Substitutions in a minibinder against glutamyl-tRNA amidotransferase

The target is glutamyl-tRNA amidotransferase from Actinomycetota.

Target sequence: MSQTDGTLKERLAADLRSSMLARDKVRLGAVRMLTASVKNREVELRHPLSDEEFVEVATREVKRRREAIEAYEKAGREDRAELEREEQRILEAYVPPGLTDDEVAALIEEAIAATGATGPGEVGKVMSSVMSKAKGRADGRQVQAAVRARLGG

Starting binder: RDVDLISDRTAKRGLEKFVNRMKASGSDDLFDLFAIIQREFGGLTFDEAADLFDKHMDHVADVMEQ

The two are predicted to dock like this:
Amino acid sequence: MSQTDGTLKERLAADLRSSMLARDKVRLGAVRMLTASVKNREVELRHPLSDEEFVEVATREVKRRREAIEAYEKAGREDRAELEREEQRILEAYVPPGLTDDEVAALIEEAIAATGATGPGEVGKVMSSVMSKAKGRADGRQVQAAVRARLGG
Amino acid sequence: RDVDLISDRTAKRGLEKFVNRMKASGSDDLFDLFAIIQREFGGLTFDEAADLFDKHMDHVADVMEQ
Repeated sequence: MSQTDGTLKERLAADLRSSMLARDKVRLGAVRMLTASVKNREVELRHPLSDEEFVEVATREVKRRREAIEAYEKAGREDRAELEREEQRILEAYVPPGLTDDEVAALIEEAIAATGATGPGEVGKVMSSVMSKAKGRADGRQVQAAVRARLGG
Repeated sequence: RDVDLISDRTAKRGLEKFVNRMKASGSDDLFDLFAIIQREFGGLTFDEAADLFDKHMDHVADVMEQ
């Protein structure tokens, strides 16, 4: 992240202002909530967040929205679920895209080759290798299922 | 709760004052406005300050555009 036009925090501040001027209540709410979460984390850590630390906060907020969507859908509250989906989409602009299924599969094959794993008793060491290289861009449960399927679990 | 006791007139005047102060200083850090709202309106929680702001968002945006 060297030589970018601005940090993720700077982008967030600009988006807060533009959302307010556009009178976009849903976008303003999502961006405002993320800003609060970032500043709370800075208080906890006692230093300004790096972009990496910012992404960790934003990723958690995206996950919270996904969980809320699921709960509203189960409760039959589609109106609330749709609002949460819009907020989730807005916040996803602040996190790197997740790895595609093909990218995850490639990491699994690399990890199997590197570790020499041949069977389901070795899922753990394959998982360690994959998750280290994925750097938070893949869901551990989904990766584990794919690794188990590959190793004959 | 403090947000339920704040009249529309009081809220609009306070928000307008803070927006105009921000414009005069050249600041564009809107999150500072939310922190000011929290403190100046009786120590509101973040959610309460957000609700107050959202209730009056059209007024705030109008003042910003002046």

Nothing here is measured in the lab: the structures and the effects on binding are all computational predictions.

1. D51R/D54E changes helix 3 of the starting binder, our first template. D51 has no stable target contact, while D54 forms a salt bridge with target R32. The mutant ranks worse and cannot be placed reliably on the target. An added positive charge near R32 may be unfavorable in this background, but the substitutions are not separated.

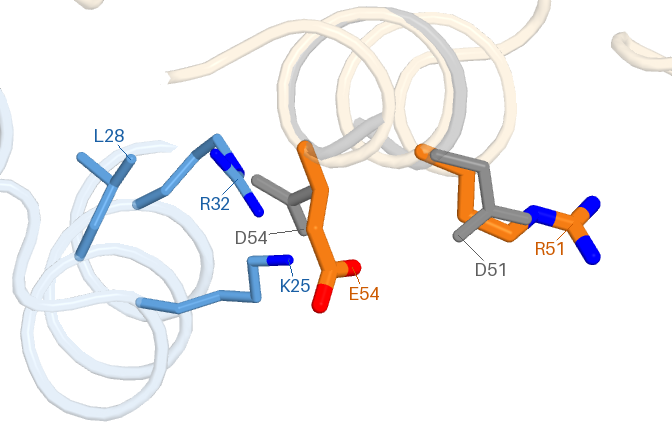
D51R/D54E laid onto the template's pose near target K25, L28 and R32, with old side chains gray, new ones orange and target residues blue. Only one of the repeated predictions is pictured each time, with dashes for its possible hydrogen bonds; the discussion ignores those that don't recur across predictions.

2. F53A/D54E, also in helix 3, replaces a ring resting against target M20 and L28 and lengthens the acid paired with R32. This pair ranks far better and becomes the template. A53 only grazes M20, while E54 keeps the salt bridge and lies against L28. Binder D51 now pairs with R32 too, and binder D28 reaches target R17. Removing the ring may let the helix settle differently, though neither substitution can take sole credit.

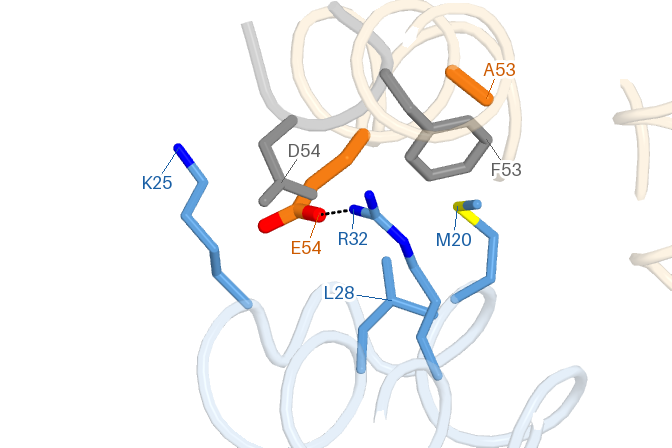
F53A/D54E with target M20, K25, L28 and R32.

3. D58A removes a helix 4 acid that only brushes target R23. It ranks far worse, with no dependable binding mode. So slight a contact does not explain the drop, although longer-range attraction to this basic patch could matter.

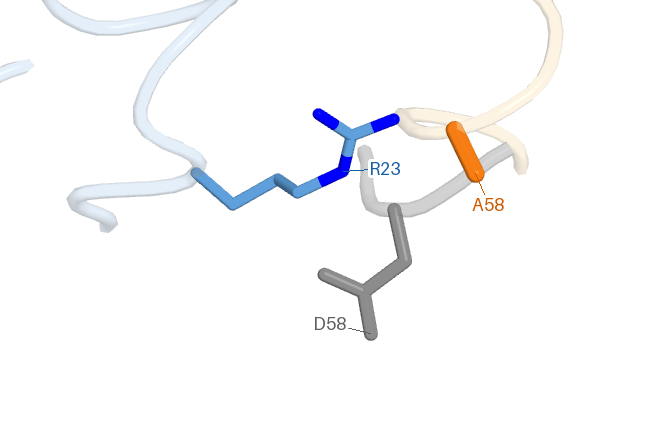
D58A beside target R23.

4. E65R reverses the charge of a helix 4 residue salt-bridged to target R23. The result ranks worse. R65 contacts target L21 and hydrogen-bonds to its backbone, but also sits close to R23. Repulsion and the lost bridge probably outweigh those gains, even though binder D58 now pairs with R23.

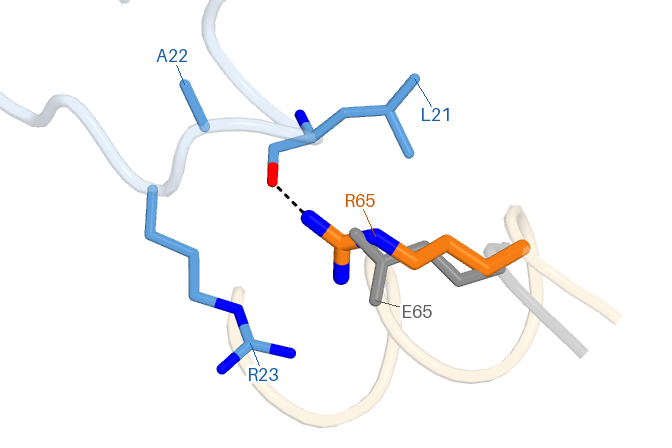
E65R with target L21, A22 and R23.

5. A50R puts a long, basic side chain in helix 3, where alanine sits against target R32. This ranks far worse than the template, and its placement is uncertain. Crowding and repulsion between the arginines are both plausible causes.

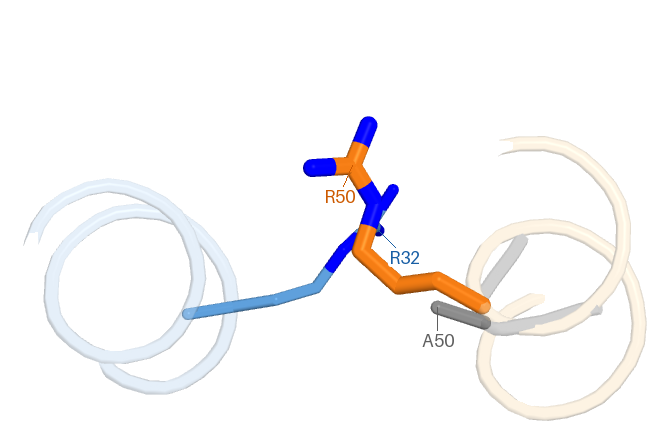
A50R laid onto the template's pose beside target R32.

6. D47A/M57F alters helices 3 and 4. D47 has a backbone hydrogen bond with target R32, and M57 nestles among target M20, R23, D24, K25 and L28. The combination ranks far worse, and no convincing complex emerges. A rigid ring may not fit where flexible methionine does, but this mutant alone cannot assign the blame.

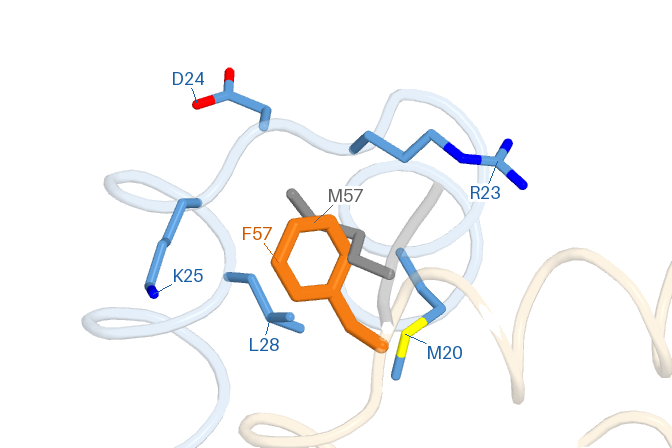
M57F among target M20, R23, D24, K25 and L28.

7. D28W swaps a loop aspartate lying against target R17 for a large aromatic residue. It ranks far worse, leaving the binder without a well-defined position. A small acid presumably suits the neighboring arginine, or the loop's shape, better than tryptophan does.

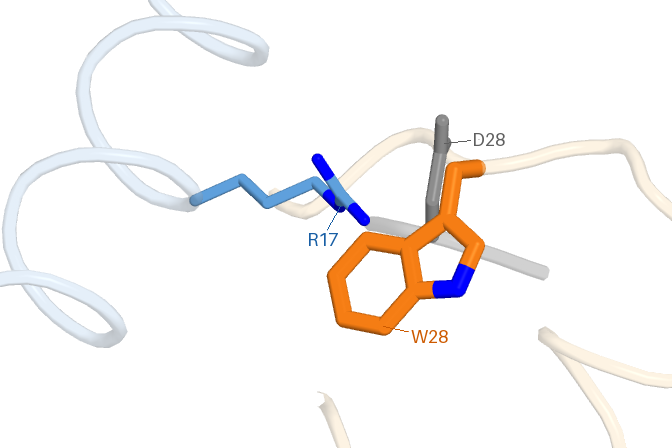
D28W beside target R17.

8. L30I/V60I makes conservative changes in helices 2 and 4. L30 touches target L16, R17 and M20, and V60 also meets M20. The mutant ranks far worse. I60 still reaches M20, but I30 keeps only L16 and R17. Isoleucine's branching near the backbone may spoil the fit at position 30, though V60I could contribute.

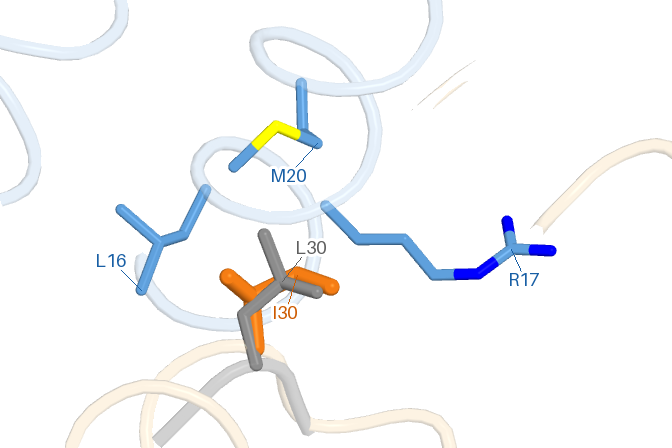
L30I with target L16, R17 and M20.

9. D47A now comes alone, changing the helix 3 residue that has a backbone hydrogen bond with target R32. It ranks better and joins the template. A47 only skims target R32 and A36, while binder D28 gains a salt bridge to target R17 and binder F31 reaches target K9 and A13. Alanine may permit a more favorable seating. This also points to M57F as the likely problem in mutant 6.

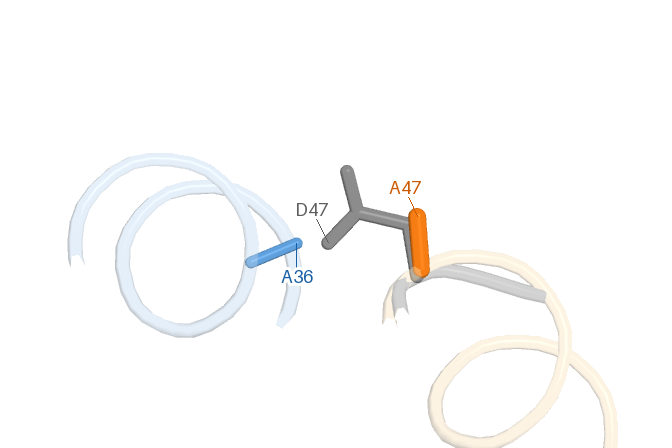
D47A near target A36, with the old binder laid onto the new pose.

10. F31S removes a helix 2 ring that contacts target K9, L12, A13, L16 and T35. The ranking is essentially unchanged, and the template keeps F31. S31 makes only glancing contact with L16 and T35; binder D28 loses its bridge to target R17, and binder F34 loses T35. The contacts do not explain this tolerance, which suggests the ring matters less than its footprint implies.

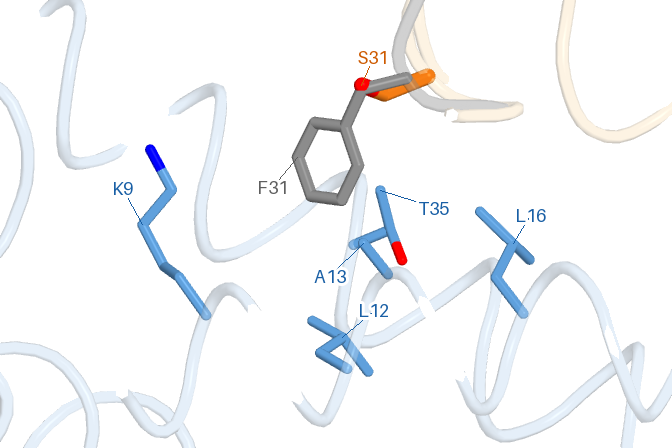
F31S with target K9, L12, A13, L16 and T35.

11. M64L changes a helix 4 residue that leans on target M20 and L21. It ranks about level with the template and is not carried forward. L64 retains only L21, and the bridge from binder D28 to target R17 disappears. Hydrophobic contact with L21 may be enough here.

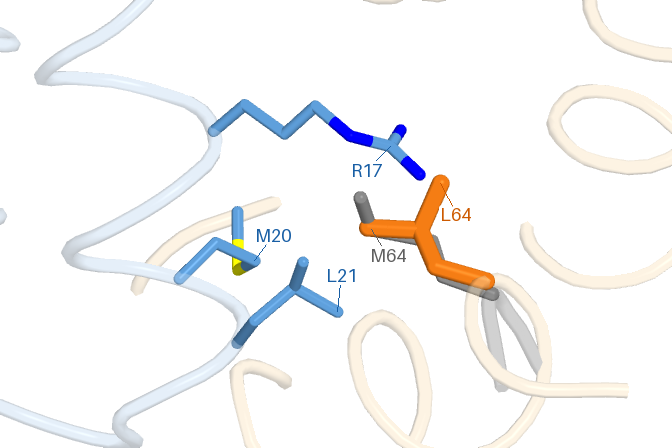
M64L with target R17, M20 and L21.

12. D28Q/D58Q neutralizes the loop acid paired with target R17 and the helix 4 acid at the fringe of target R23. Together they rank far worse, with no trustworthy docked structure. Lost charge complementarity would fit mutants 3 and 7 as well, although each substitution's share is unknown.

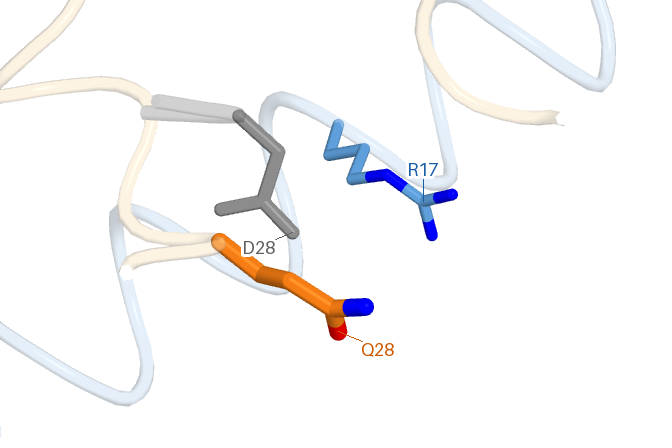
D28Q beside target R17.

13. F31D/A47T puts an acid in place of the ring spanning target K9, L12, A13, L16 and T35, and enlarges the alanine near target R32 and A36. This mutant ranks far worse and has no reliable placement. A carboxylate beside leucines may be costly, and threonine is less comfortable in a helix than alanine; either could be responsible.

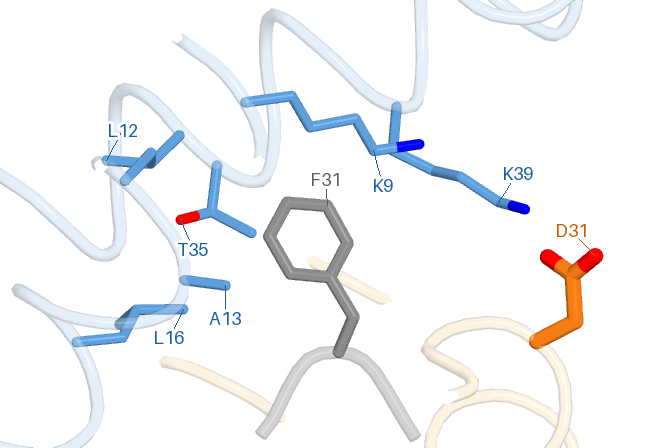
F31D laid onto the template's pose near target K9, L12, A13, L16, T35 and K39.

14. F31G/M57K removes that same ring and replaces the methionine held among target M20, R23, K25 and L28. The pair ranks far worse, and its binding mode is unresolved. Since serine is tolerated at 31, lysine between the basic R23 and K25 is a reasonable suspect, but glycine could also destabilize helix 2.

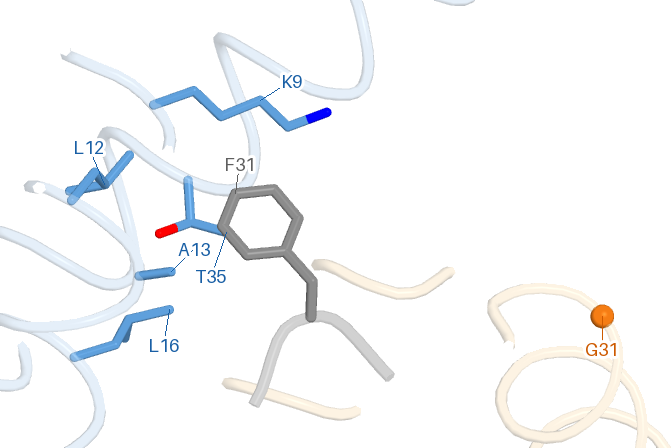
F31G laid onto the template's pose near target K9, L12, A13, L16 and T35.

15. F18A/D51R changes a helix 1 residue with no persistent target contact and a helix 3 acid salt-bridged to target R32. It ranks better, so both substitutions enter the template. A18 stays off the interface, R51 lies against R32 despite their like charges, and binder E54 gains a backbone hydrogen bond with target K25. These contacts do not clearly explain the gain, and neither substitution is isolated. D51R also appears in mutant 1, so its companions evidently matter.

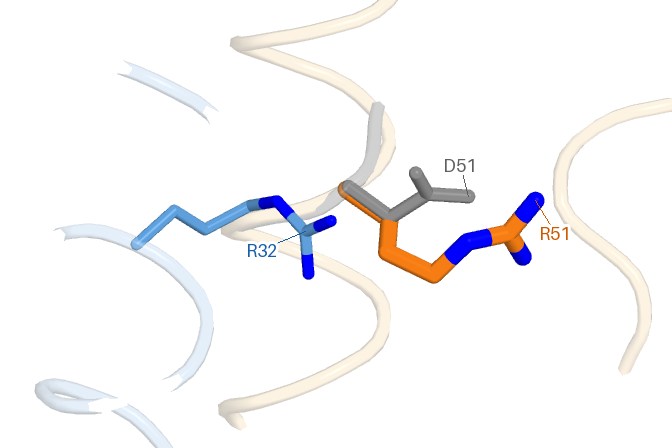
D51R beside target R32.

16. F46Q puts a polar side chain where a helix 3 ring covers target T35, A36 and K39. The mutant ranks worse. Q46 hardly reaches K39, binder F31 trades target K9 and A13 for K39, and binder D28 loses its salt bridge. The ring probably supplies nonpolar surface that glutamine cannot replace.

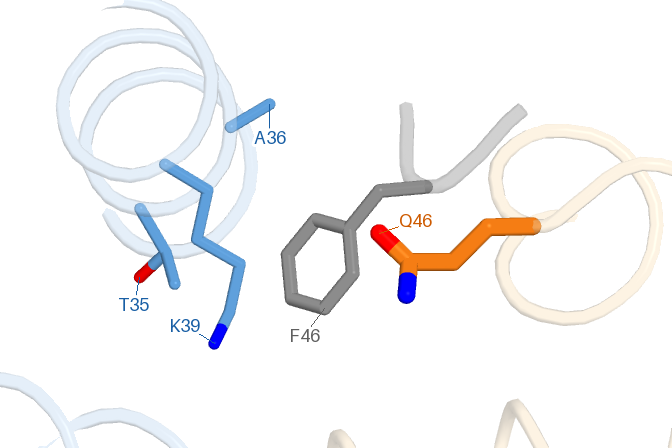
F46Q with target T35, A36 and K39.

17. A50R is made on the updated template, where A50 still rests against target R32. Once more it ranks far worse. This time the model places R50 against R32, positive charge beside positive charge, while binder F31 shifts and binder F34 loses target L16. Bulk, repulsion or both probably disturb the fit.

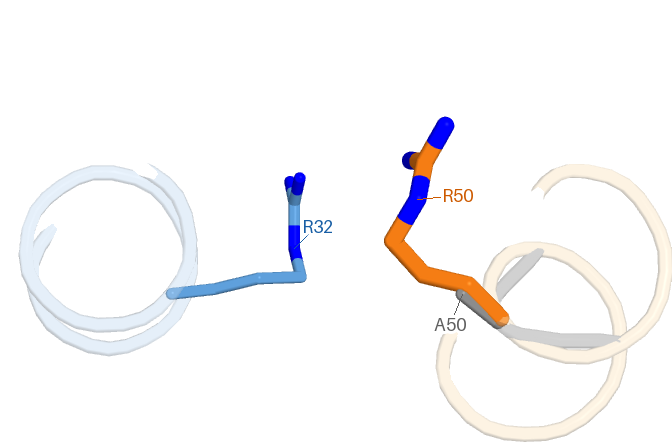
A50R beside target R32, with the old binder laid onto the new pose.

The best design is mutant 15, which carries F18A/D47A/D51R/F53A/D54E. It ranks far better than the start, and its interface is predicted with confidence.

Final sequence: RDVDLISDRTAKRGLEKAVNRMKASGSDDLFDLFAIIQREFGGLTFAEAARLAEKHMDHVADVMEQ

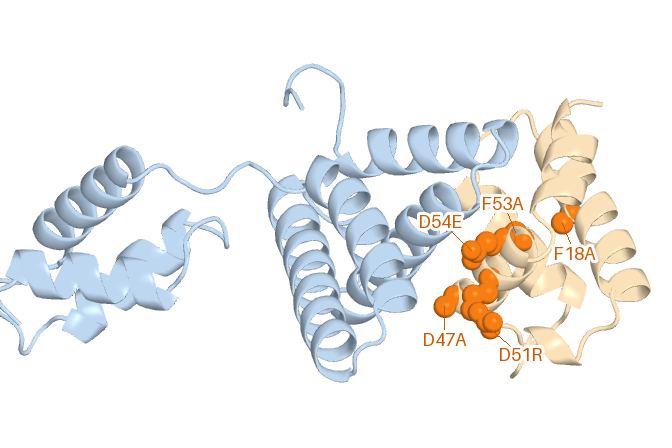
The whole final complex, with the target pale blue, the binder pale orange and side chains that differ from the start shown as orange spheres.

The predictions favor a hydrophobic center bordered by acids that face the target's arginines. Binder L30, M57, V60, A61 and M64 surround target M20, while binder F31, F34 and F46 cover the surface around target L16, T35 and A36. Phenylalanine is preferred to glutamine at 46, and the double mutants suggest keeping leucine at 30 and flexible, uncharged methionine at 57. Position 64 accepts leucine, and 31 accepts serine.

Around that center, the favored pairings are binder D28 with target R17, binder E54 with target R32, and binder D62 and E65 with target R23, with binder D58 nearby. Small side chains are favored at 47 and 50, as is alanine at 53 alongside E54. The predictions argue against arginine at 50 or 65, removing the acids at 28 or 58, and probably a ring or positive charge at 57. Charge matching is specific to position, however: the best design accommodates arginine at 51, right beside target R32.